The binder covers a largely helical patch of the NIPSNAP protein, where prolines and a valine offer nonpolar footing among polar and charged side chains, and an acidic loop lies at one edge.

Target sequence: MGRVVSVHEYELRPGVEPADFERALGDAERRGLFDLPGLSEHHFLRGLKGARRGGYAAVWIFESREAWEKLWGPPGAPLPPSHYPPKWQVWENEILAPMLSQDPDTIRFTSYEEVRH

Starting minibinder, 94 residues: NGENEEERRRLIEELTRRFKEDSIVLRGADLDSPEDAEIVSQHFRYARRKRRAGGNLKALREVLRELKRWEVEVLAKQPEFRRRGLEVYLRELQ

Backbone model:
């Protein structure tokens, strides 16, 4: 069973400086908000070139399809935001919501299952 | 009309202030404690309802009424949250 990789793409609100957003990411790290069962890695990224140049993204790597579904529900029946881990709810509502131009529930994301070769 | 616009402005301002103040207190919650985590989740449900209400006066009034009740009946009964939250806040100023 391969890992699951989720890519979230962020759009900052007008007036939010990149340095302020990056500082907030560090605060979230220090609070342990990403200490979730089955989440093995995460990476915050800034677009270097192409359509996402200058834009922010996050990569979330889950150890298995089963671990991913335990947190978020199966792809065809996702859990509602009220059932997310509390640390994730803090991340979305306290950190992301004030800084992003869109509701966290509408953040563009795609989840991929790792392909074995 | 001007009365509805003024009321809408006041409701949004008061809700914004209350959510900000509640968030400071909630910094004292232990997110690894199921009981504390449930209280934090309840607060975020009100925040989502406020966002979904937009400019709808009836929805805004209802959220404010229910949030105020929750603050008294739930949040105020967590005295350690305020104490711990203040400690976190002061530590972050260093």
């Amino acid at each position: 069973m391969g890992r699951v990789v989720s890519v979230h793409e962020y759009e900052l609100r007008p007036g939010v400086e990149p340095a302020d957003f990056e500082r907030a990411l560090g605060d979230a790290e220090r609070r342990g908000l990403f200490d979730l069962p089955g989440l093995s890695e995460h990476h915050f990224l800034r677009g270097l070139k192409g359509a996402r140049r200058g834009g922010y993204a996050a990569v979330w790597i889950f150890e298995s399809r089963e671990a991913w579904e335990k947190l978020w529900g199966p792809p065809g029946a996702p859990l509602p935001p009220s059932h997310y881990p509390p640390k994730w709810q803090v991340w979305e509502n306290e950190i992301l919501a004030p800084m992003l131009s869109q509701d966290p529930d509408t953040i563009r994301f795609t989840s991929y299952e790792e392909v074995r070769h | 009309n001007g009365e509805n616009e003024e009321e809408r402005r006041r409701l949004i301002e008061e809700l914004t202030r209350r959510f900000k103040e509640d968030s400071i207190v909630l910094r004292g919650a232990d997110l690894d404690s199921p009981e504390d985590a449930e209280i934090v989740s309840q607060h975020f449900r009100y925040a989502r309802r406020k966002r979904r209400a937009g400019g709808n006066l009836k929805a805004l009034r209802e959220v404010l009424r229910e949030l105020k009740r929750w603050e008294v009946e739930v949040l105020a009964k967590q005295p350690e949250f305020r104490r711990r939250g203040l400690e976190v806040y002061l530590r972050e100023l260093q």

All structures here are computed, and each verdict on binding is a prediction from a modeled interface rather than a measurement. Every round mutates the best binder so far, called the parent sequence.

Q: Binder Ala37 and Phe44, in helix 2, rest on target Pro86 and on target Gln89, Val90 and Asn93 respectively, while Glu62 in helix 3 has no steady partner. What do Ala37→Gly, Phe44→Asp and Glu62→Lys do together?

A: The variant is predicted to bind worse, and it cannot be placed reliably on the target. Burying a charge where the ring sat may be costly, though the mutations are not separated.

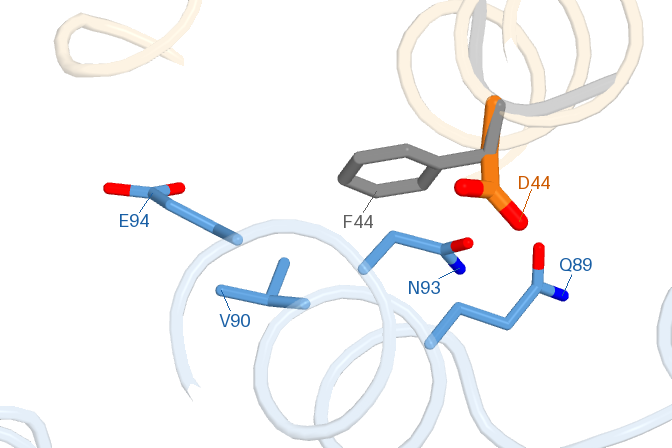
Phe44→Asp overlaid on the parent's pose near target Gln89, Val90, Asn93 and Glu94, with the old side chain gray, the new one orange and target residues blue. Each close-up shows one of several predicted models, with close polar atoms joined by dashes; the text follows the consensus of the predictions, so the two can differ.

Q: Leu31, in a binder loop, lies against target Lys87 and Val90. How does Leu31→Ile fare?

A: It ranks lower, with no dependable pose. Isoleucine branches closer to the backbone and may fit this spot less well despite its similar hydrophobicity.

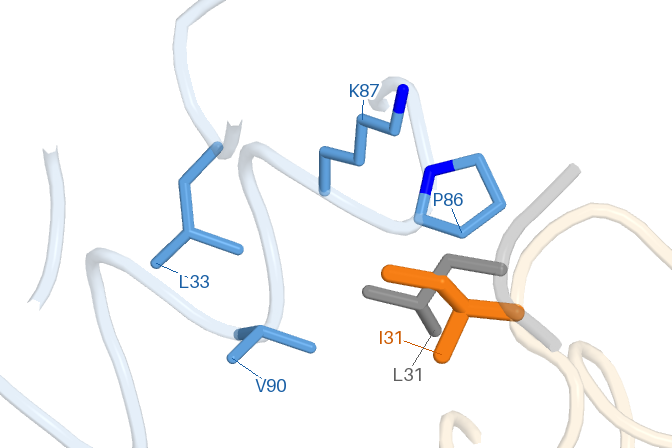
Leu31→Ile beside target Leu33, Pro86, Lys87 and Val90.

Q: Along binder helix 2, Ser41 hydrogen-bonds to target Gln89, Arg48 leans on target Pro81 and Ser82, and Arg51 bonds to target Asn93 and Asp103. What follows from Ser41→Tyr, Arg48→Leu and Arg51→Met?

A: A large predicted loss. The binding geometry is uncertain, but methionine cannot reproduce arginine's salt bridge to aspartate, which may contribute.

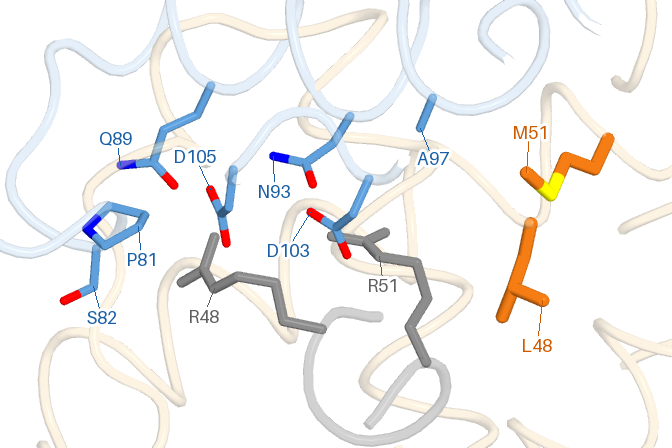
Arg48→Leu and Arg51→Met overlaid on the parent's pose near target Pro81, Ser82, Asn93 and Asp103.

Q: Binder Leu57, in helix 3, makes no lasting contact with the target. Does Leu57→Val matter?

A: It is predicted to be neutral and is not kept. Valine also stays clear of the target, which probably explains the indifference.

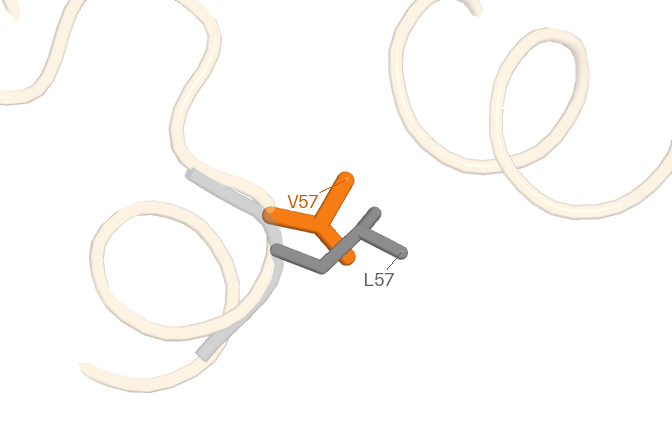
Leu57→Val, with no target residue near enough to draw.

Q: What does Ser41→Tyr do alone, replacing the serine that bonds to target Gln89?

A: It is predicted to be damaging, and no trustworthy pose emerges. The rigid ring may be too large for the space that serine occupies.

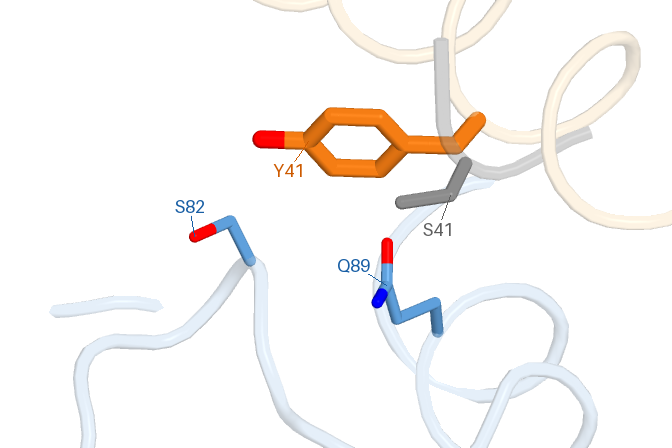
Ser41→Tyr beside target Ser82 and Gln89.

Q: In binder helix 2, Ser41 bonds to target Gln89, Arg45 rests on target Ser82, and Arg52 grazes target Asp105. What about Ser41→Leu, Arg45→Asp and Arg52→Asn?

A: The set ranks about level with the parent sequence, which stays. Leucine settles against target Pro86 and Gln89, while positions 45 and 52 disengage. Binder Arg48 leaves target Pro81, and binder Arg51 loses its polar bonds. The new packing may offset these losses.

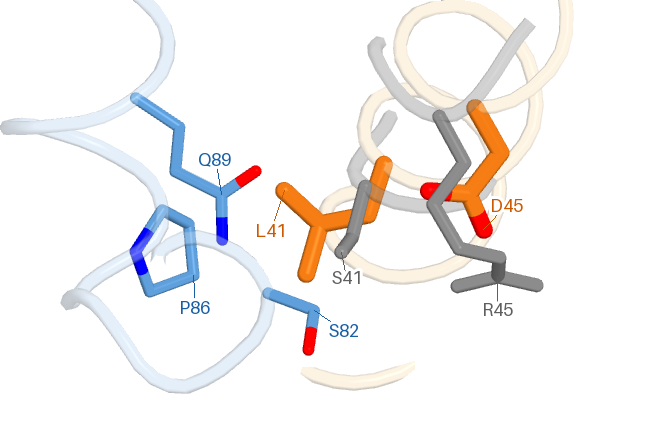
Ser41→Leu and Arg45→Asp with target Ser82, Pro86 and Gln89.

Q: Binder Ser23 in helix 1 and Phe81 in helix 4 lack steady target contacts, and Arg45 rests on target Ser82. How do Ser23→Arg, Arg45→Asp and Phe81→Ile compare?

A: They are predicted to bind better, and all three enter the parent sequence. Arg23 brushes target Asn93, Asp45 brushes target Ser82, and Ile81 remains unengaged. Hydrogen bonds appear from binder Ser41 to the target Ser82 backbone and from binder Arg48 to target Gln89. Helix 2 may sit better, but no single mutation can be credited.

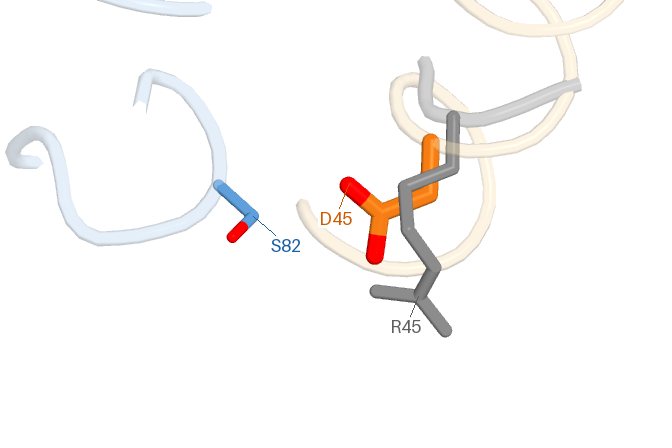
Arg45→Asp beside target Ser82.

Q: Binder Phe44 covers target Gln89, Val90 and Asn93. What happens with Phe44→Arg?

A: The design ranks far lower and has no reliable placement. A charged group probably sits poorly against the target's nonpolar Val90.

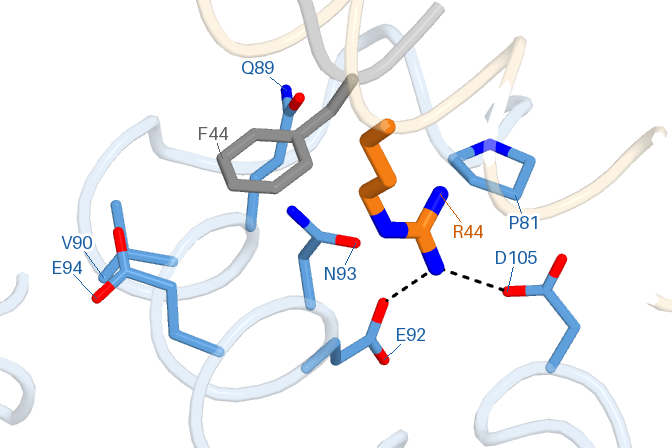
Phe44→Arg among target residues including Gln89, Val90, Asn93 and Glu94.

Q: Binder loop residue Asp32 forms a salt bridge with target Lys87, Asp45 grazes target Ser82, and Arg48 engages target Pro81 and Gln89. What comes of Asp32→Tyr, Asp45→Ser and Arg48→Leu?

A: The combination is predicted to be strongly deleterious. Its pose is unresolved, but removing the groups behind the salt bridge and the bond to target Gln89 is a plausible cause.

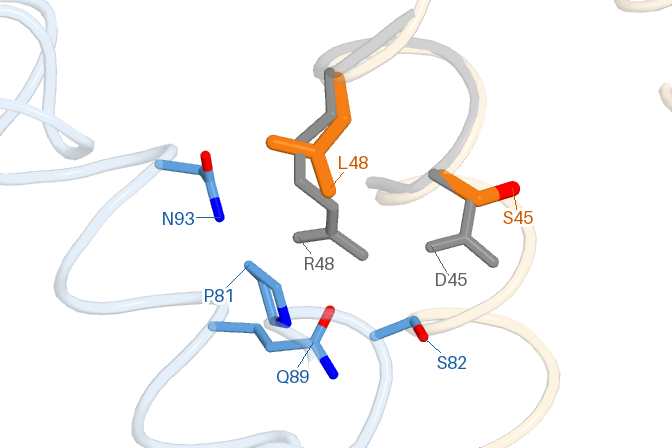
Arg48→Leu and Asp45→Ser overlaid on the parent's pose near target Pro81, Ser82, Gln89 and Asn93.

Q: Binder Arg27, in helix 1, lies against target Arg31, though both are positive. How does Arg27→Lys do?

A: It is predicted to bind worse. Lysine gains a salt bridge to target Glu94, but stays near the charge of target Arg31 without packing against it. Arginines can stack their flat ends, which may be what lysine misses.

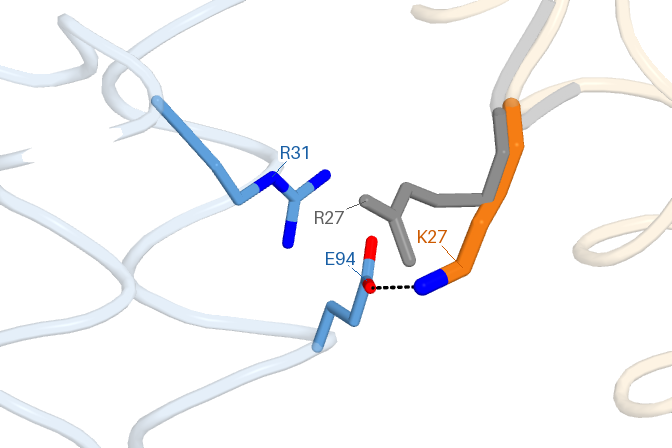
Arg27→Lys with target Arg31 and Glu94.

Q: What if Phe44→Thr replaces the ring lying over target Gln89, Val90 and Asn93?

A: This is a predicted gain and is carried forward. Threonine still touches target Gln89 and Asn93 and now hydrogen-bonds to the former. Binder Arg51 reaches target Ala97, although binder Ser41 loses its bond to the target backbone. An uncharged polar group seems to suit these amide neighbors.

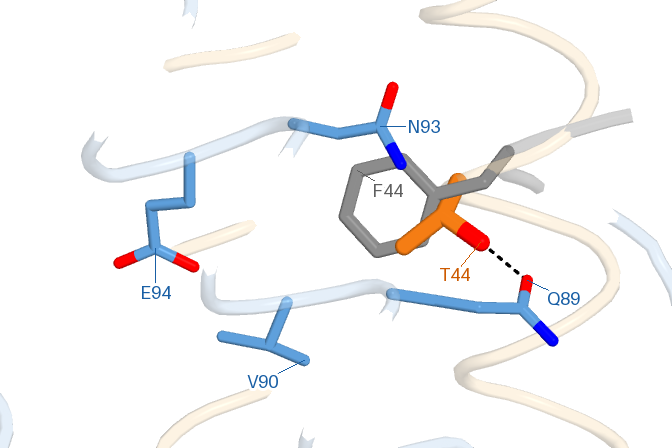
Phe44→Thr with target Gln89, Val90, Asn93 and Glu94.

Q: Binder Leu31 now rests on target Lys87, Arg48 rests on target Pro81, and Arg52 pairs with target Asp105. Where do Leu31→Tyr, Arg48→Ser and Arg52→Asn land?

A: They rank far lower. Tyrosine spreads over target Pro86, Lys87 and Val90, but serine scarcely reaches target Pro81. Despite some gains elsewhere, the salt bridges from binder positions 32 and 52 vanish, as does the Ser41 bond to target Gln89. These polar losses may outweigh the extra packing.

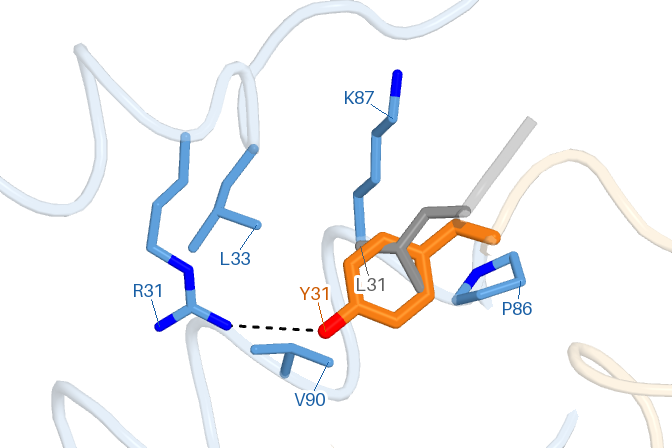
Leu31→Tyr with target Arg31, Leu33, Pro86, Lys87 and Val90.

Q: Binder Arg27 still lies against target Arg31. What is the effect of Arg27→Tyr?

A: Predicted binding is much worse. Tyrosine keeps the packing and removes the like-charge pairing, and binder Thr44 gains contact with target Glu94, so the contacts do not explain the result.

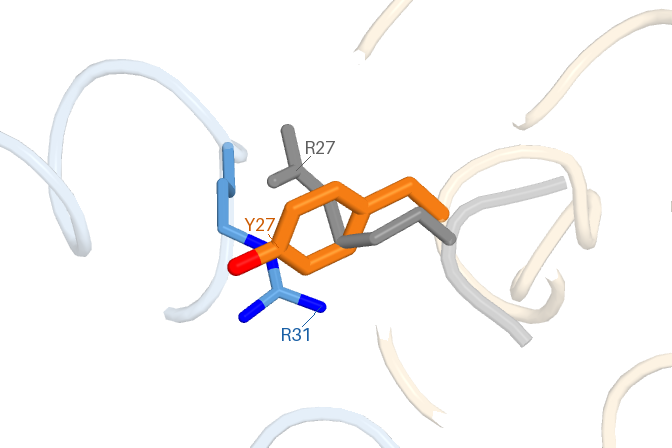
Arg27→Tyr beside target Arg31.

Q: Binder Asp32 and Arg52 pair with target Lys87 and Asp105 respectively, and Arg48 touches target Pro81. How do Asp32→Glu, Arg48→Thr and Arg52→Asp fare?

A: They are predicted to be tolerated, leaving the parent sequence unchanged. Glu32 preserves the salt bridge and Thr48 the packing, while Asp52 disengages and contacts from binder Thr44 and Arg51 thin out. A new salt bridge from binder Arg27 to target Glu94 may help compensate.

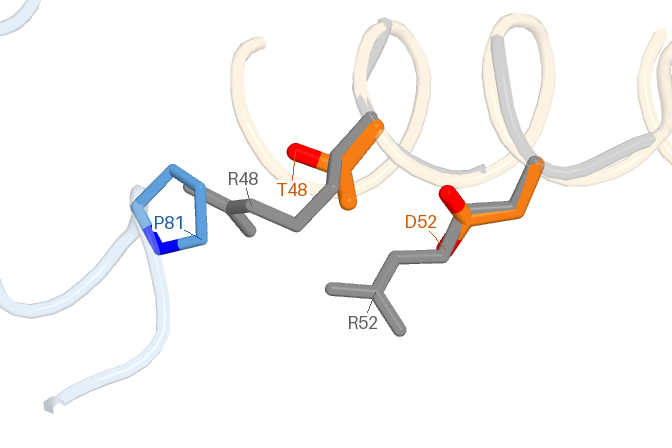
Arg48→Thr and Arg52→Asp near target Pro81, with the parent overlaid on the new pose.

Q: With binder Arg48 resting on target Pro81, what does Arg48→Trp bring?

A: A predicted loss. Tryptophan spans target Pro81, Pro104 and Asp105, and polar bonds form elsewhere, but binder Arg51 gives up target Ala97 and its salt bridge to target Asp103. The big ring may crowd this neighboring arginine.

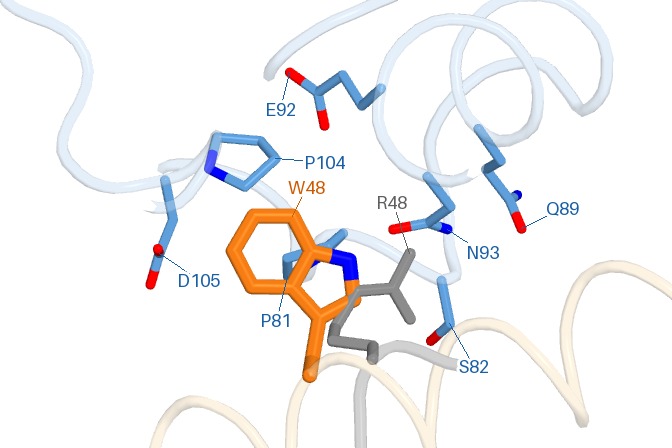
Arg48→Trp among target residues including Pro81, Pro104 and Asp105.

Q: Binder Ala37 sits against target Pro86. What does Ala37→Gly do by itself?

A: It is predicted to be advantageous and joins the parent sequence. Glycine only skims the proline, and no new contact explains the gain. Removing the methyl group may ease a tight approach.

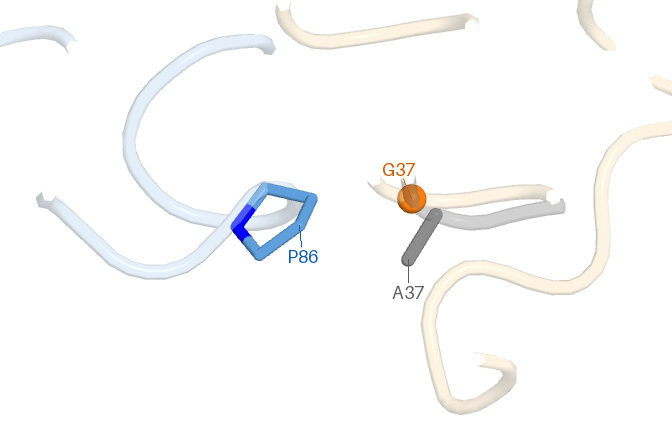
Ala37→Gly beside target Pro86.

Q: Binder Arg23 touches target Glu94, Ser41 bonds to target Ser82 and Gln89, and Arg51 engages target Asn93 and Ala97. What results from Arg23→Val, Ser41→Trp and Arg51→Ser?

A: The variant is predicted to bind far worse, without a credible pose. A ring at position 41 may again be too bulky, and the short replacements for arginine may not reach the target.

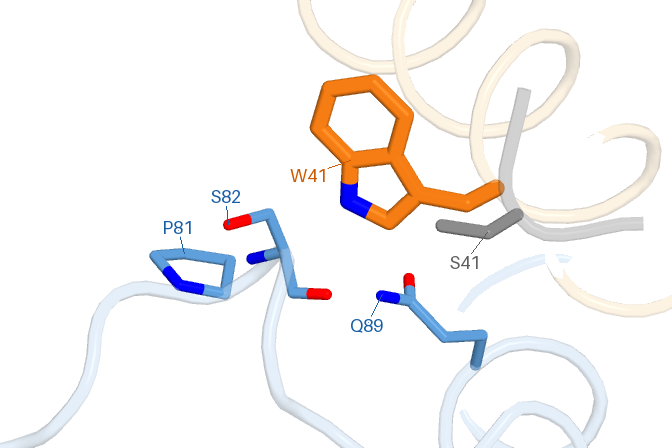
Ser41→Trp with target Pro81, Ser82 and Gln89.

Q: Binder Arg23 meets target Glu94, Gly37 skims target Pro86, and Arg48 engages target Pro81 and Gln89. How about Arg23→His, Gly37→Phe and Arg48→Thr?

A: The predicted loss is large and the placement uncertain. Threonine at 48 appears in an earlier tolerated set, so phenylalanine crowding the proline is a likelier cause, though histidine may contribute.

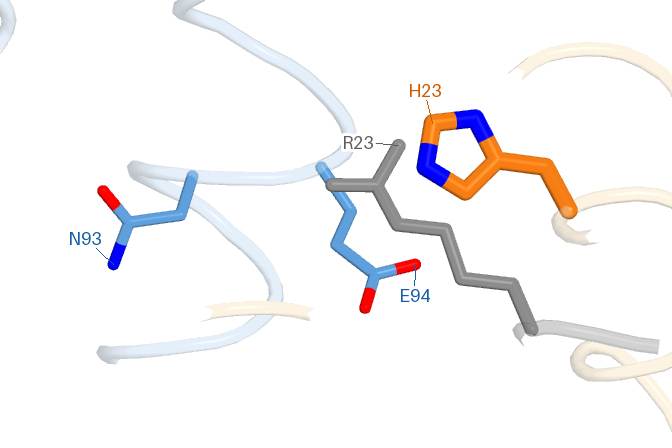
Arg23→His with target Asn93 and Glu94.

Q: Binder Thr44 hydrogen-bonds to target Gln89 and also touches target Asn93. What does Thr44→Gln change?

A: It ranks higher and is kept. Glutamine lies along target Gln89, Val90 and Asn93 and hydrogen-bonds to target Asn93 and Glu94. Binder Arg23 gains a salt bridge to target Glu94, while binder Ala47 and Arg51 meet target Asn93 and Pro104 respectively. Glutamine seems to combine phenylalanine's reach with threonine's polarity.

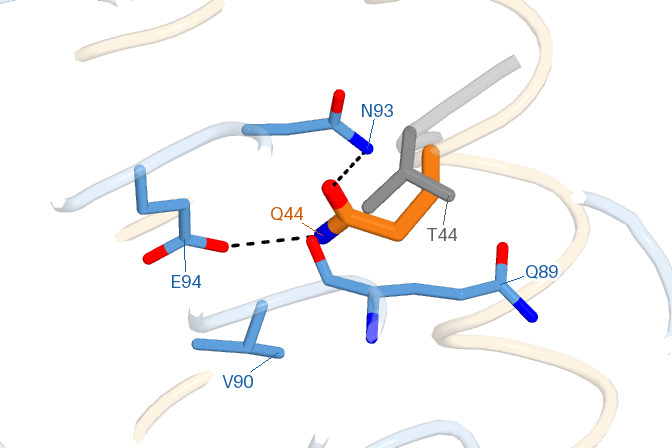
Thr44→Gln with target Gln89, Val90, Asn93 and Glu94.

The best design overall carries Ser23→Arg, Ala37→Gly, Phe44→Gln, Arg45→Asp and Phe81→Ile. It is predicted to bind far better than the start, with a confidently modeled interface.

Final sequence: NGENEEERRRLIEELTRRFKEDRIVLRGADLDSPEDGEIVSQHQDYARRKRRAGGNLKALREVLRELKRWEVEVLAKQPEIRRRGLEVYLRELQ

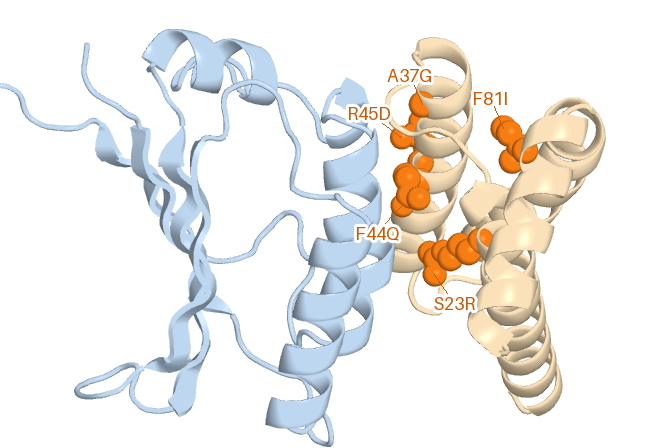
The final complex, with the target pale blue, the binder pale orange and side chains that differ from the start as orange spheres.

For this target, the predictions favor an interface centered on binder helix 2. Position 44 does best with an uncharged hydrogen-bonding side chain, especially glutamine, facing target Gln89, Val90, Asn93 and Glu94. Glycine is preferred at 37, opposite target Pro86, and serine suits 41. Binder Arg48 covers target Pro81, while Arg51 and Arg52 reach the acidic loop, although 48 and 52 can change in some combinations.

Outside that helix, the favored binder has Arg27 against target Arg31, Arg23 near target Glu94, and Leu31 with an acidic residue at 32 beside target Lys87. The predictions disfavor charge at 44, aromatic rings at 27, 41 and 48, and even the conservative choices of lysine at 27 and isoleucine at 31.